# Nanobody variants at the C-terminal surface of CutA

The target was the divalent-cation tolerance protein CutA from Bythopirellula. The site lay mainly along the last helix of the modeled chain and the tail that follows it.

Target sequence: MTSFIQIDTTTASEAEAQQISRGLVEQRLVACAHIIGPVSSIYHWKGQVEEDKEWHCLFKTRESLFNKVADAIRKSHSYKCPKIIALPIIEASEDYLAWMNSELLSDL

Starting nanobody (VHH) sequence: EVQLVESGGGLVQAGESLRLSCAASGSKSPIYDMGWYRQPPGKQREGVAAINSNGYAEYAESVKGRFAISKANAKNTVYLQMNSLRPEDTAVYYCKVDELDGTYWGQGTQVTVSS

The two are predicted to dock like this:
Amino acid sequence: MTSFIQIDTTTASEAEAQQISRGLVEQRLVACAHIIGPVSSIYHWKGQVEEDKEWHCLFKTRESLFNKVADAIRKSHSYKCPKIIALPIIEASEDYLAWMNSELLSDL
Amino acid sequence: EVQLVESGGGLVQAGESLRLSCAASGSKSPIYDMGWYRQPPGKQREGVAAINSNGYAEYAESVKGRFAISKANAKNTVYLQMNSLRPEDTAVYYCKVDELDGTYWGQGTQVTVSS
């Protein structure tokens, strides 16, 4: 098990996904961001099955940075309760781990 | 096992400068982060400055503009230039090194700043 995670969030627009992703990368809170979309989101809302188009943001970072990343996402996200979940990176190639570490700020 | 050798501490007057150095040896994995922490008398250890392998530095607010961290990658050595020292900078300063398989700490070096 590595000390790295993938953080997932979804946004209502590509522009929002770009803004959040650029901000996190610029702050060195995440090593990289992938934006996938539009995706179809299907869920229950107020008793109805809803379908919306959303943009899926995937961030690679260190587990120790989760709270800082989550705080930054909440401050910039348009949703009142955005999805912010972390998936563990069980294994990654040594070169990729080294690259992620080199791009991330130190956690003082 | 990574071994850290710290040097450069000592007794100085307020307003003077010191340069700390820390050499890492025995690393079997790439070192991705090196830094300095300090423990003031009677207080918990606190972060001072850190630098990643790409040279991006982070500083505690209390030392910004006075301290500068740098590294010599070929020597696995990190430096802390401490300028405009104040009595509140008095502490044991510890070197920290992070590699993929672990975090390592130096034995500490005393810095004492008298008024």
């Amino acid at each position: 098990m590595t000390s790295f995670i993938q953080i997932d969030t979804t946004t209502a627009s590509e522009a929002e996904a770009q803004q959040i992703s650029r901000g996190l990368v610029e702050q060195r809170l995440v090593a990289c961001a992938h934006i996938i979309g539009p995706v179809s989101s299907i869920y229950h809302w107020k008793g109805q099955v809803e379908e919306d188009k959303e943009w899926h943001c995937l961030f690679k970072t260190r587990e120790s940075l989760f709270n800082k990343v989550a705080d930054a996402i909440r401050k910039s996200h348009s949703y009142k309760c955005p999805k912010i979940i972390a998936l563990p990176i069980i294994e990654a190639s040594e070169d990729y781990l080294a690259w992620m570490n080199s791009e991330l700020l130190s956690d003082l | 096992e990574v071994q850290l050798v710290e040097s450069g501490g000592g007794l100085v007057q307020a307003g003077e400068s010191l340069r700390l150095s820390c050499a890492a040896s025995g690393s079997k994995s790439p070192i991705y982060d090196m830094g300095w922490y300090r423990q003031p008398p009677g207080k918990q250890r606190e972060g001072v400055a850190a630098i990643n392998s790409n040279g991006y530095a982070e500083y505690a607010e209390s030392v910004k503009g006075r301290f500068a961290i740098s590294k010599a990658n070929a020597k696995n050595t990190v430096y802390l230039q401490m300028n405009s020292l104040r009595p509140e900078d008095t502490a044991v300063y510890y070197c920290k090194v992070d590699e993929l398989d672990g975090t390592y700490w130096g034995q500490g070096t005393q810095v004492t700043v008298s008024s």

All structures and effects on binding were computed, and none was tested by experiment. Residues are numbered sequentially along each chain, not by an antibody scheme. Every mutation was in the nanobody, and each variant was built on and compared with the baseline, the best design up to that point.

## The CDR loops along the helix and tail

Variant 1 combined Y56R in CDR2 with D101Y in CDR3. Tyr56 had rested against target Arg28 and hydrogen-bonded to it, while Asp101 had no steady partner. Predicted binding was improved, and both mutations entered the baseline. Arg56 stayed against Arg28 despite their like charges and bonded to the backbone of target Ser102 and Leu104, which may have outweighed the repulsion. Tyr101 met target Met1 and Thr2. Elsewhere in the binder, Glu58 gained a bond to the backbone of target Ser106, while Asn52 and Asn54 lost hydrogen bonds.

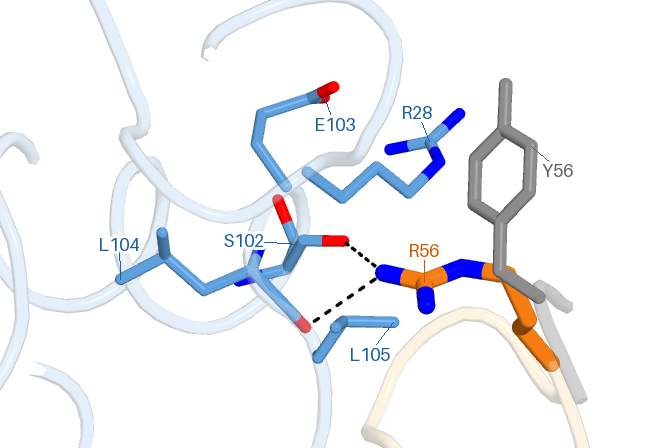
Y56R beside target Arg28 and Ser102 to Leu105, with the old side chain gray, the new one orange and target residues blue. Here and below, any dashes link polar atoms that lie close in one sampled model; the text follows the consensus of the predictions, so the two can differ.

Variant 2 carried Y32S and N52Y. Tyr32, in CDR1, had lain against target Asn101, and Asn52, in CDR2, had bonded to the backbone of target Ser102. Predicted binding was much weaker. The nanobody could not be placed reliably, so crowding by the larger ring at position 52 was only a possibility.

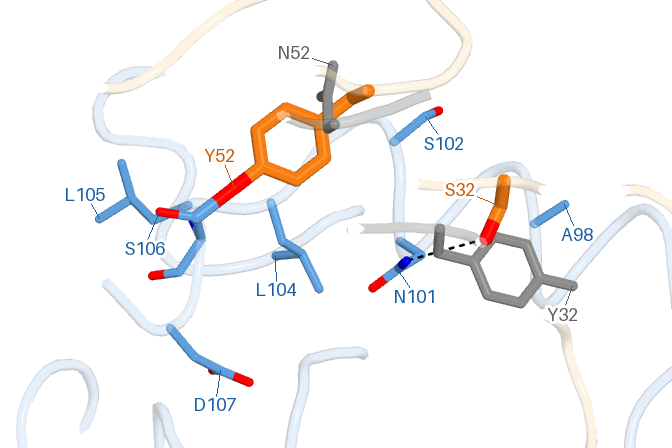
N52Y and Y32S near target Asn101, Ser102 and Leu104 to Asp107.

In variant 3, Y32R replaced the ring on target Asn101, and R56A removed the side chain spanning target Arg28, Ser102 and Leu104. The pair was computed to be strongly unfavorable. No dependable pose emerged, although alanine clearly could not supply arginine's side-chain hydrogen bonds.

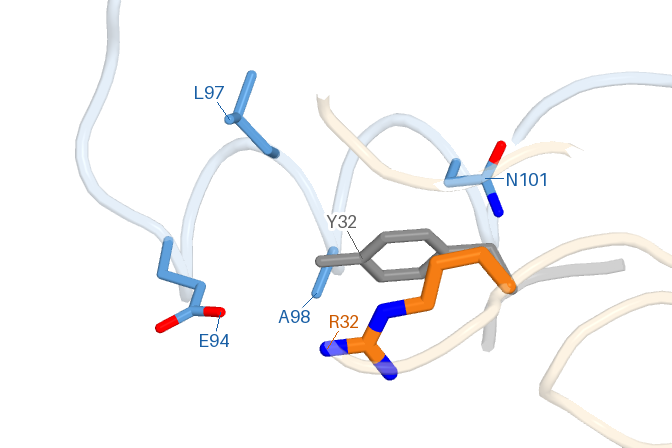
Y32R near target Glu94, Leu97, Ala98 and Asn101.

Variant 4 brought P30H, R56Q, E58G and Y101I. Pro30 had grazed target Glu94, Arg56 had bonded to the target backbone, Glu58 had lain along target Leu105 and Ser106, and Tyr101 had covered the target's N-terminus. The set was predicted to destabilize the complex greatly. Its geometry was uncertain, but disturbing two CDR2 links to the target backbone was a plausible cost.

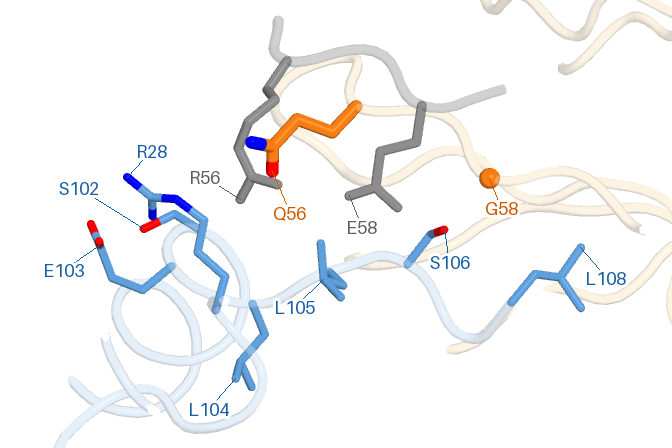
R56Q and E58G with target Arg28, Ser102 to Ser106, and Leu108.

Variant 5 altered CDR3 through L100Y and Y101V. Leu100 had contacted target Glu94 and Leu97, and Tyr101 target Met1 and Thr2. Predicted binding was reduced. There was no trustworthy structure to inspect, though tyrosine may have been too bulky against the helix.

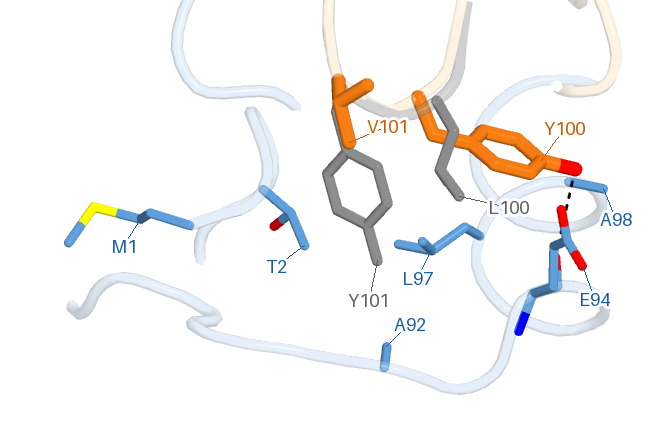
L100Y and Y101V near target Met1, Thr2, Glu94 and Leu97.

Variant 6 joined S29N, Y32F, N54L and R56S. Ser29 had no lasting contact, Tyr32 had met target Asn101, Asn54 had brushed target Ser102, and Arg56 had bonded to the target backbone. Predicted binding was sharply reduced. The contacts could not be resolved, and losing Arg56 was one suspect among several.

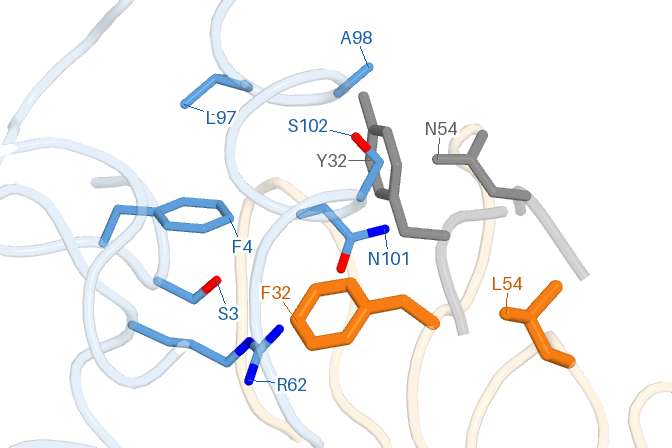
Y32F and N54L near target Arg62, Leu97, Asn101 and Ser102.

Variant 7 made A50S and N54D in CDR2, where Ala50 had touched target Leu108 and Asn54 had skimmed target Ser102. These mutations were computed to be unfavorable. The pose was unreliable, but a hydroxyl beside leucine or an acid near target Glu103 could each have carried a penalty.

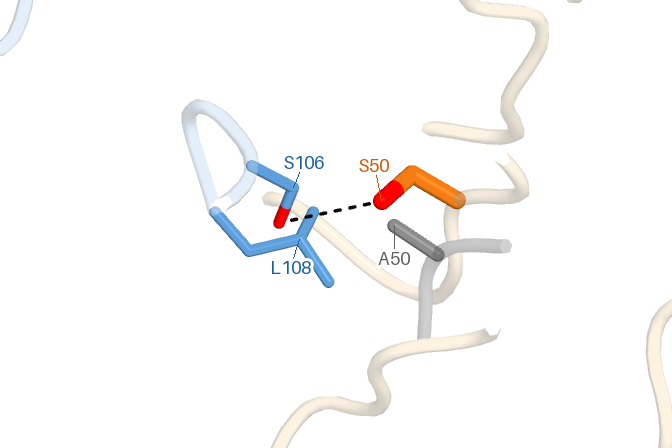
A50S beside target Ser106 and Leu108.

## CDR1, CDR3 and neighboring CDR2 positions

Variant 8 combined Y32D, D33I, K96R and L100V. Tyr32 had rested on target Asn101, and Leu100 on target Glu94 and Leu97. Asp33 had only just reached target Arg62 and Ser106, as had Lys96 target Asp107. The combination was predicted to stabilize the complex, and all four mutations were kept.

Arg96 formed a salt bridge with target Asp107, and Ile33 settled against target Arg62 and Ser106. Asp32 stayed on target Asn101 and bonded to it through its own backbone. Val100 contacted target Thr2 and Leu97, with its backbone bonding to target Ser3. Binder Tyr37 and Ser53 also gained bonds to target Asp107 and Asn101, respectively. Arginine's reach and a closer fit of the smaller side chains may have helped, but no mutation was isolated.

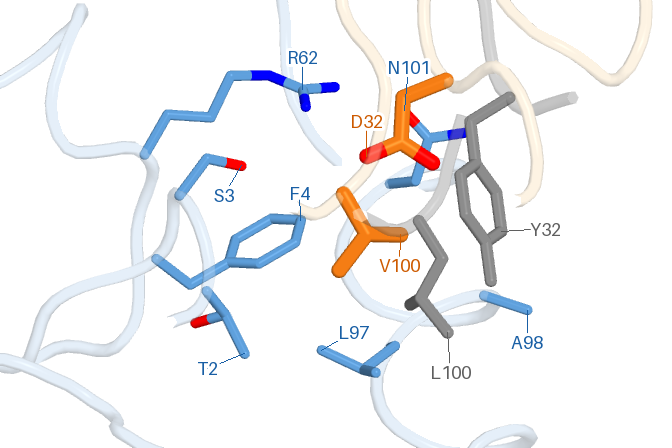
L100V and Y32D among target Thr2, Ser3, Leu97 and Asn101.

Variant 9 carried G55D and Y101R. Gly55, in CDR2, had no steady contact, and Tyr101 had lain on target Met1 and Thr2. Predicted binding was stronger, making this the baseline. Arg101 formed salt bridges with target Glu91 and Glu94 and bonded to the backbone of target Ala92, whereas Asp55 found no partner. Charge pairing was the likelier explanation, although other contacts shifted too. Binder Asn52 regained a bond to target Ser102 lost in variant 8, Arg56 bonded to the backbone of target Glu103, and Asp32 now used its side chain to bond to target Asn101.

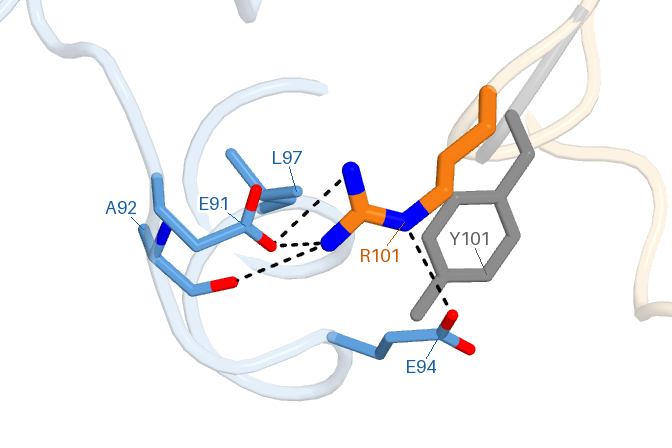
Y101R near target Glu91, Ala92 and Glu94, with the old binder laid onto the new pose.

Variant 10 introduced N54V and V100L. Asn54 had bonded to the backbone of target Ser102, and Val100 had nestled against target Glu94, Leu97 and Ala98. The pair was predicted to destabilize the complex. Val54 scarcely reached Ser102, Leu100 lacked the Ala98 contact, and binder Arg101 lost its links to target Ala92 and Glu94. The longer leucine may have displaced its neighbor, though the missing bond at position 54 could also have mattered.

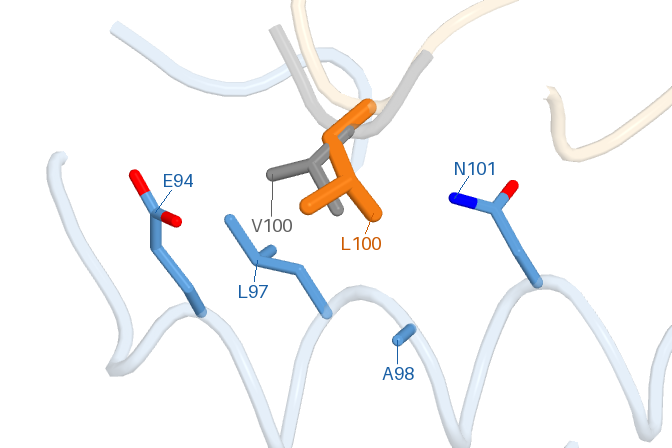
V100L against target Glu94, Leu97, Ala98 and Asn101.

In variant 11, D32S changed the hydrogen-bond partner of target Asn101, and Y59N changed a CDR2 residue in faint contact with target Leu108. Predicted binding was weaker. Both new residues kept those contacts, while binder Val100 left target Glu94 and binder Ala50 met target Leu108. These shifts did not clearly explain the result.

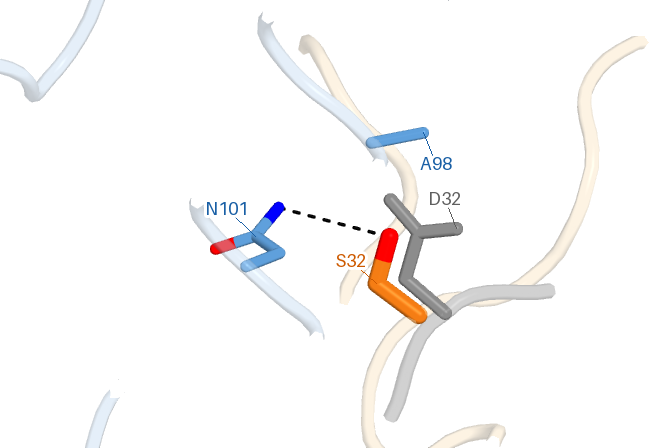
D32S beside target Ala98 and Asn101.

## CDR2 and the end of the helix

Variant 12 paired I33D with R56N. Ile33 had lightly touched target Arg62 and Asn101, while Arg56 had lain against target Arg28 and bonded to the backbone of target Ser102 and Glu103. The change was computed to be highly unfavorable. No credible pose was found, but asparagine may have been too short to reach that backbone.

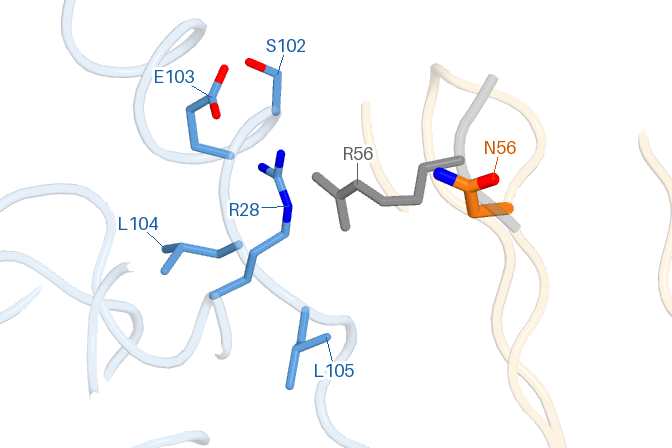
R56N near target Arg28 and Ser102 to Leu105.

Variant 13 applied N52D and N54T to two asparagines that had both bonded to the backbone of target Ser102. Predicted binding was greatly reduced, and the placement was uncertain. Aspartate lacks asparagine's donor amide, so it would probably have been a poor partner for a backbone carbonyl.

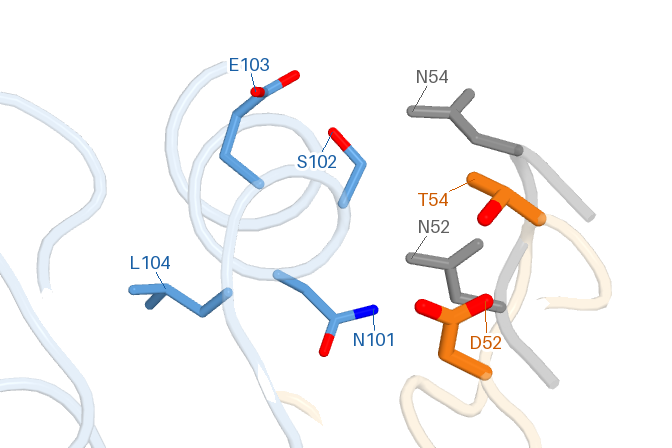
N52D and N54T near target Asn101 to Leu104.

Variant 14 comprised D32N, N52S, R56I and Y59F. Asp32 had bonded to target Asn101, Asn52 and Arg56 had bonded to the backbone at the helix end, and Tyr59 had grazed target Leu108. Predicted binding was far weaker. Asn32 and Ile56 still lay against target Asn101 and Arg28, respectively, while Ser52 and Phe59 made only marginal contacts. The hydrogen bonds from positions 32, 52 and 56 were gone, suggesting that packing alone could not replace them.

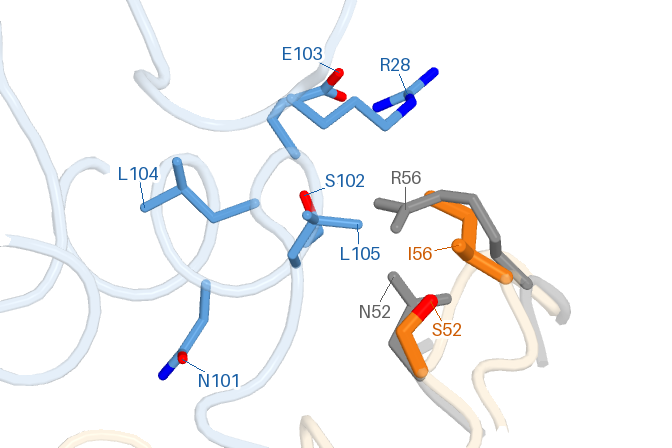
R56I and N52S with target Arg28 and Asn101 to Leu105.

Variant 15 restored two starting residues through D32Y and R56Y. Asp32 had bonded to target Asn101, and Arg56 to the backbone of target Ser102 and Glu103. The reversion was predicted to destabilize the complex severely. Tyr32 touched Asn101 without bonding, and Tyr56 only brushed target Arg28 and Leu105. In this background, the rings apparently could not reproduce the polar contacts.

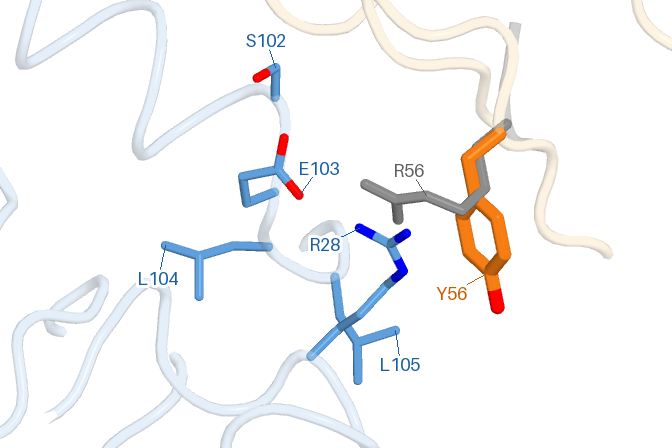
R56Y beside target Arg28 and Ser102 to Leu105.

Variant 16 carried N54K and E99Q. Asn54 had bonded to the backbone of target Ser102, and Glu99, in CDR3, had skimmed target Asn101. The pair was computed to be favorable and joined the baseline. Lys54 lay against Ser102 and formed a salt bridge with target Glu103, while Gln99 remained peripheral. The bridge offered a likely reason, although removing a negative charge near an acidic surface may also have contributed.

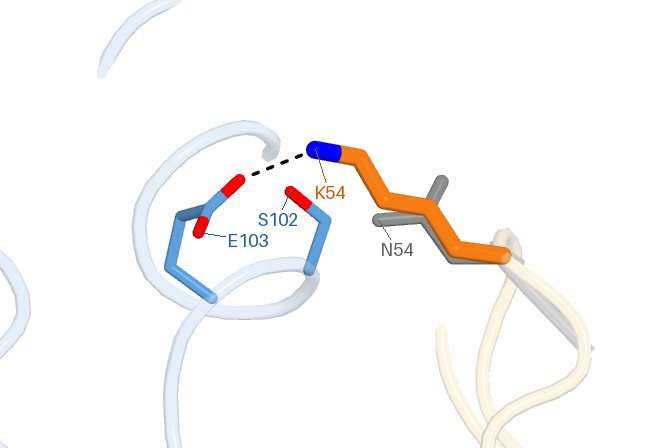
N54K beside target Ser102 and Glu103.

Variant 17 combined N52D and Y59H. Asn52 had bonded to the backbone of target Ser102, and Tyr59 had sat at the edge of target Leu108. Predicted binding was much weaker. With no reliable geometry the cause stayed open, though the result again fit a need for a hydrogen-bond donor at position 52.

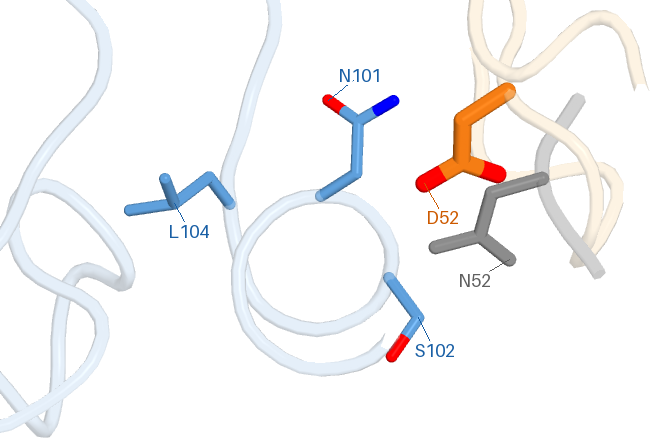
N52D near target Asn101, Ser102 and Leu104.

## The whole interface

Variant 16 was the best design overall, carrying Y32D, D33I, N54K, G55D, Y56R, K96R, E99Q, L100V and D101R relative to the start. Its predicted binding was far stronger than that of the starting nanobody, and its interface was modeled with moderate confidence.

Final nanobody sequence: EVQLVESGGGLVQAGESLRLSCAASGSKSPIDIMGWYRQPPGKQREGVAAINSKDRAEYAESVKGRFAISKANAKNTVYLQMNSLRPEDTAVYYCRVDQVRGTYWGQGTQVTVSS

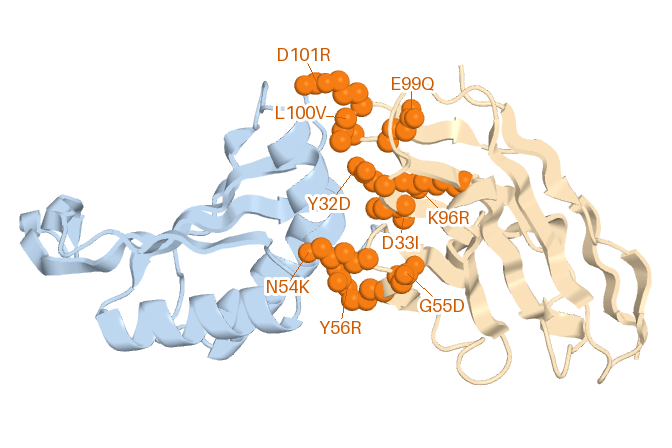
The final complex, with the target pale blue, the binder pale orange and side chains that differ from the start as orange spheres.

The predictions favored positive side chains facing the target's acids: binder Lys54 with target Glu103, Arg96 with target Asp107, and Arg101 with target Glu91 and Glu94. They also favored donors able to reach the backbone at the helix end, namely binder Asn52 and Arg56, even with target Arg28 close by. Binder Asp32 and Glu58 added hydrogen bonds to target Asn101 and Ser106, respectively. Packing came from a compact Val100 against target Leu97 and Ala98, Ile33 against target Ser106, and framework Tyr37 against target Leu108.

Because mutations always came in groups, each single-position preference remained an inference. The predictions argued most consistently against replacing binder Asn52 or Arg56, since every variant that did so had much weaker predicted binding. More tentatively, they disfavored side chains larger than valine at binder position 100 and acidic or hydrophobic ones at position 54.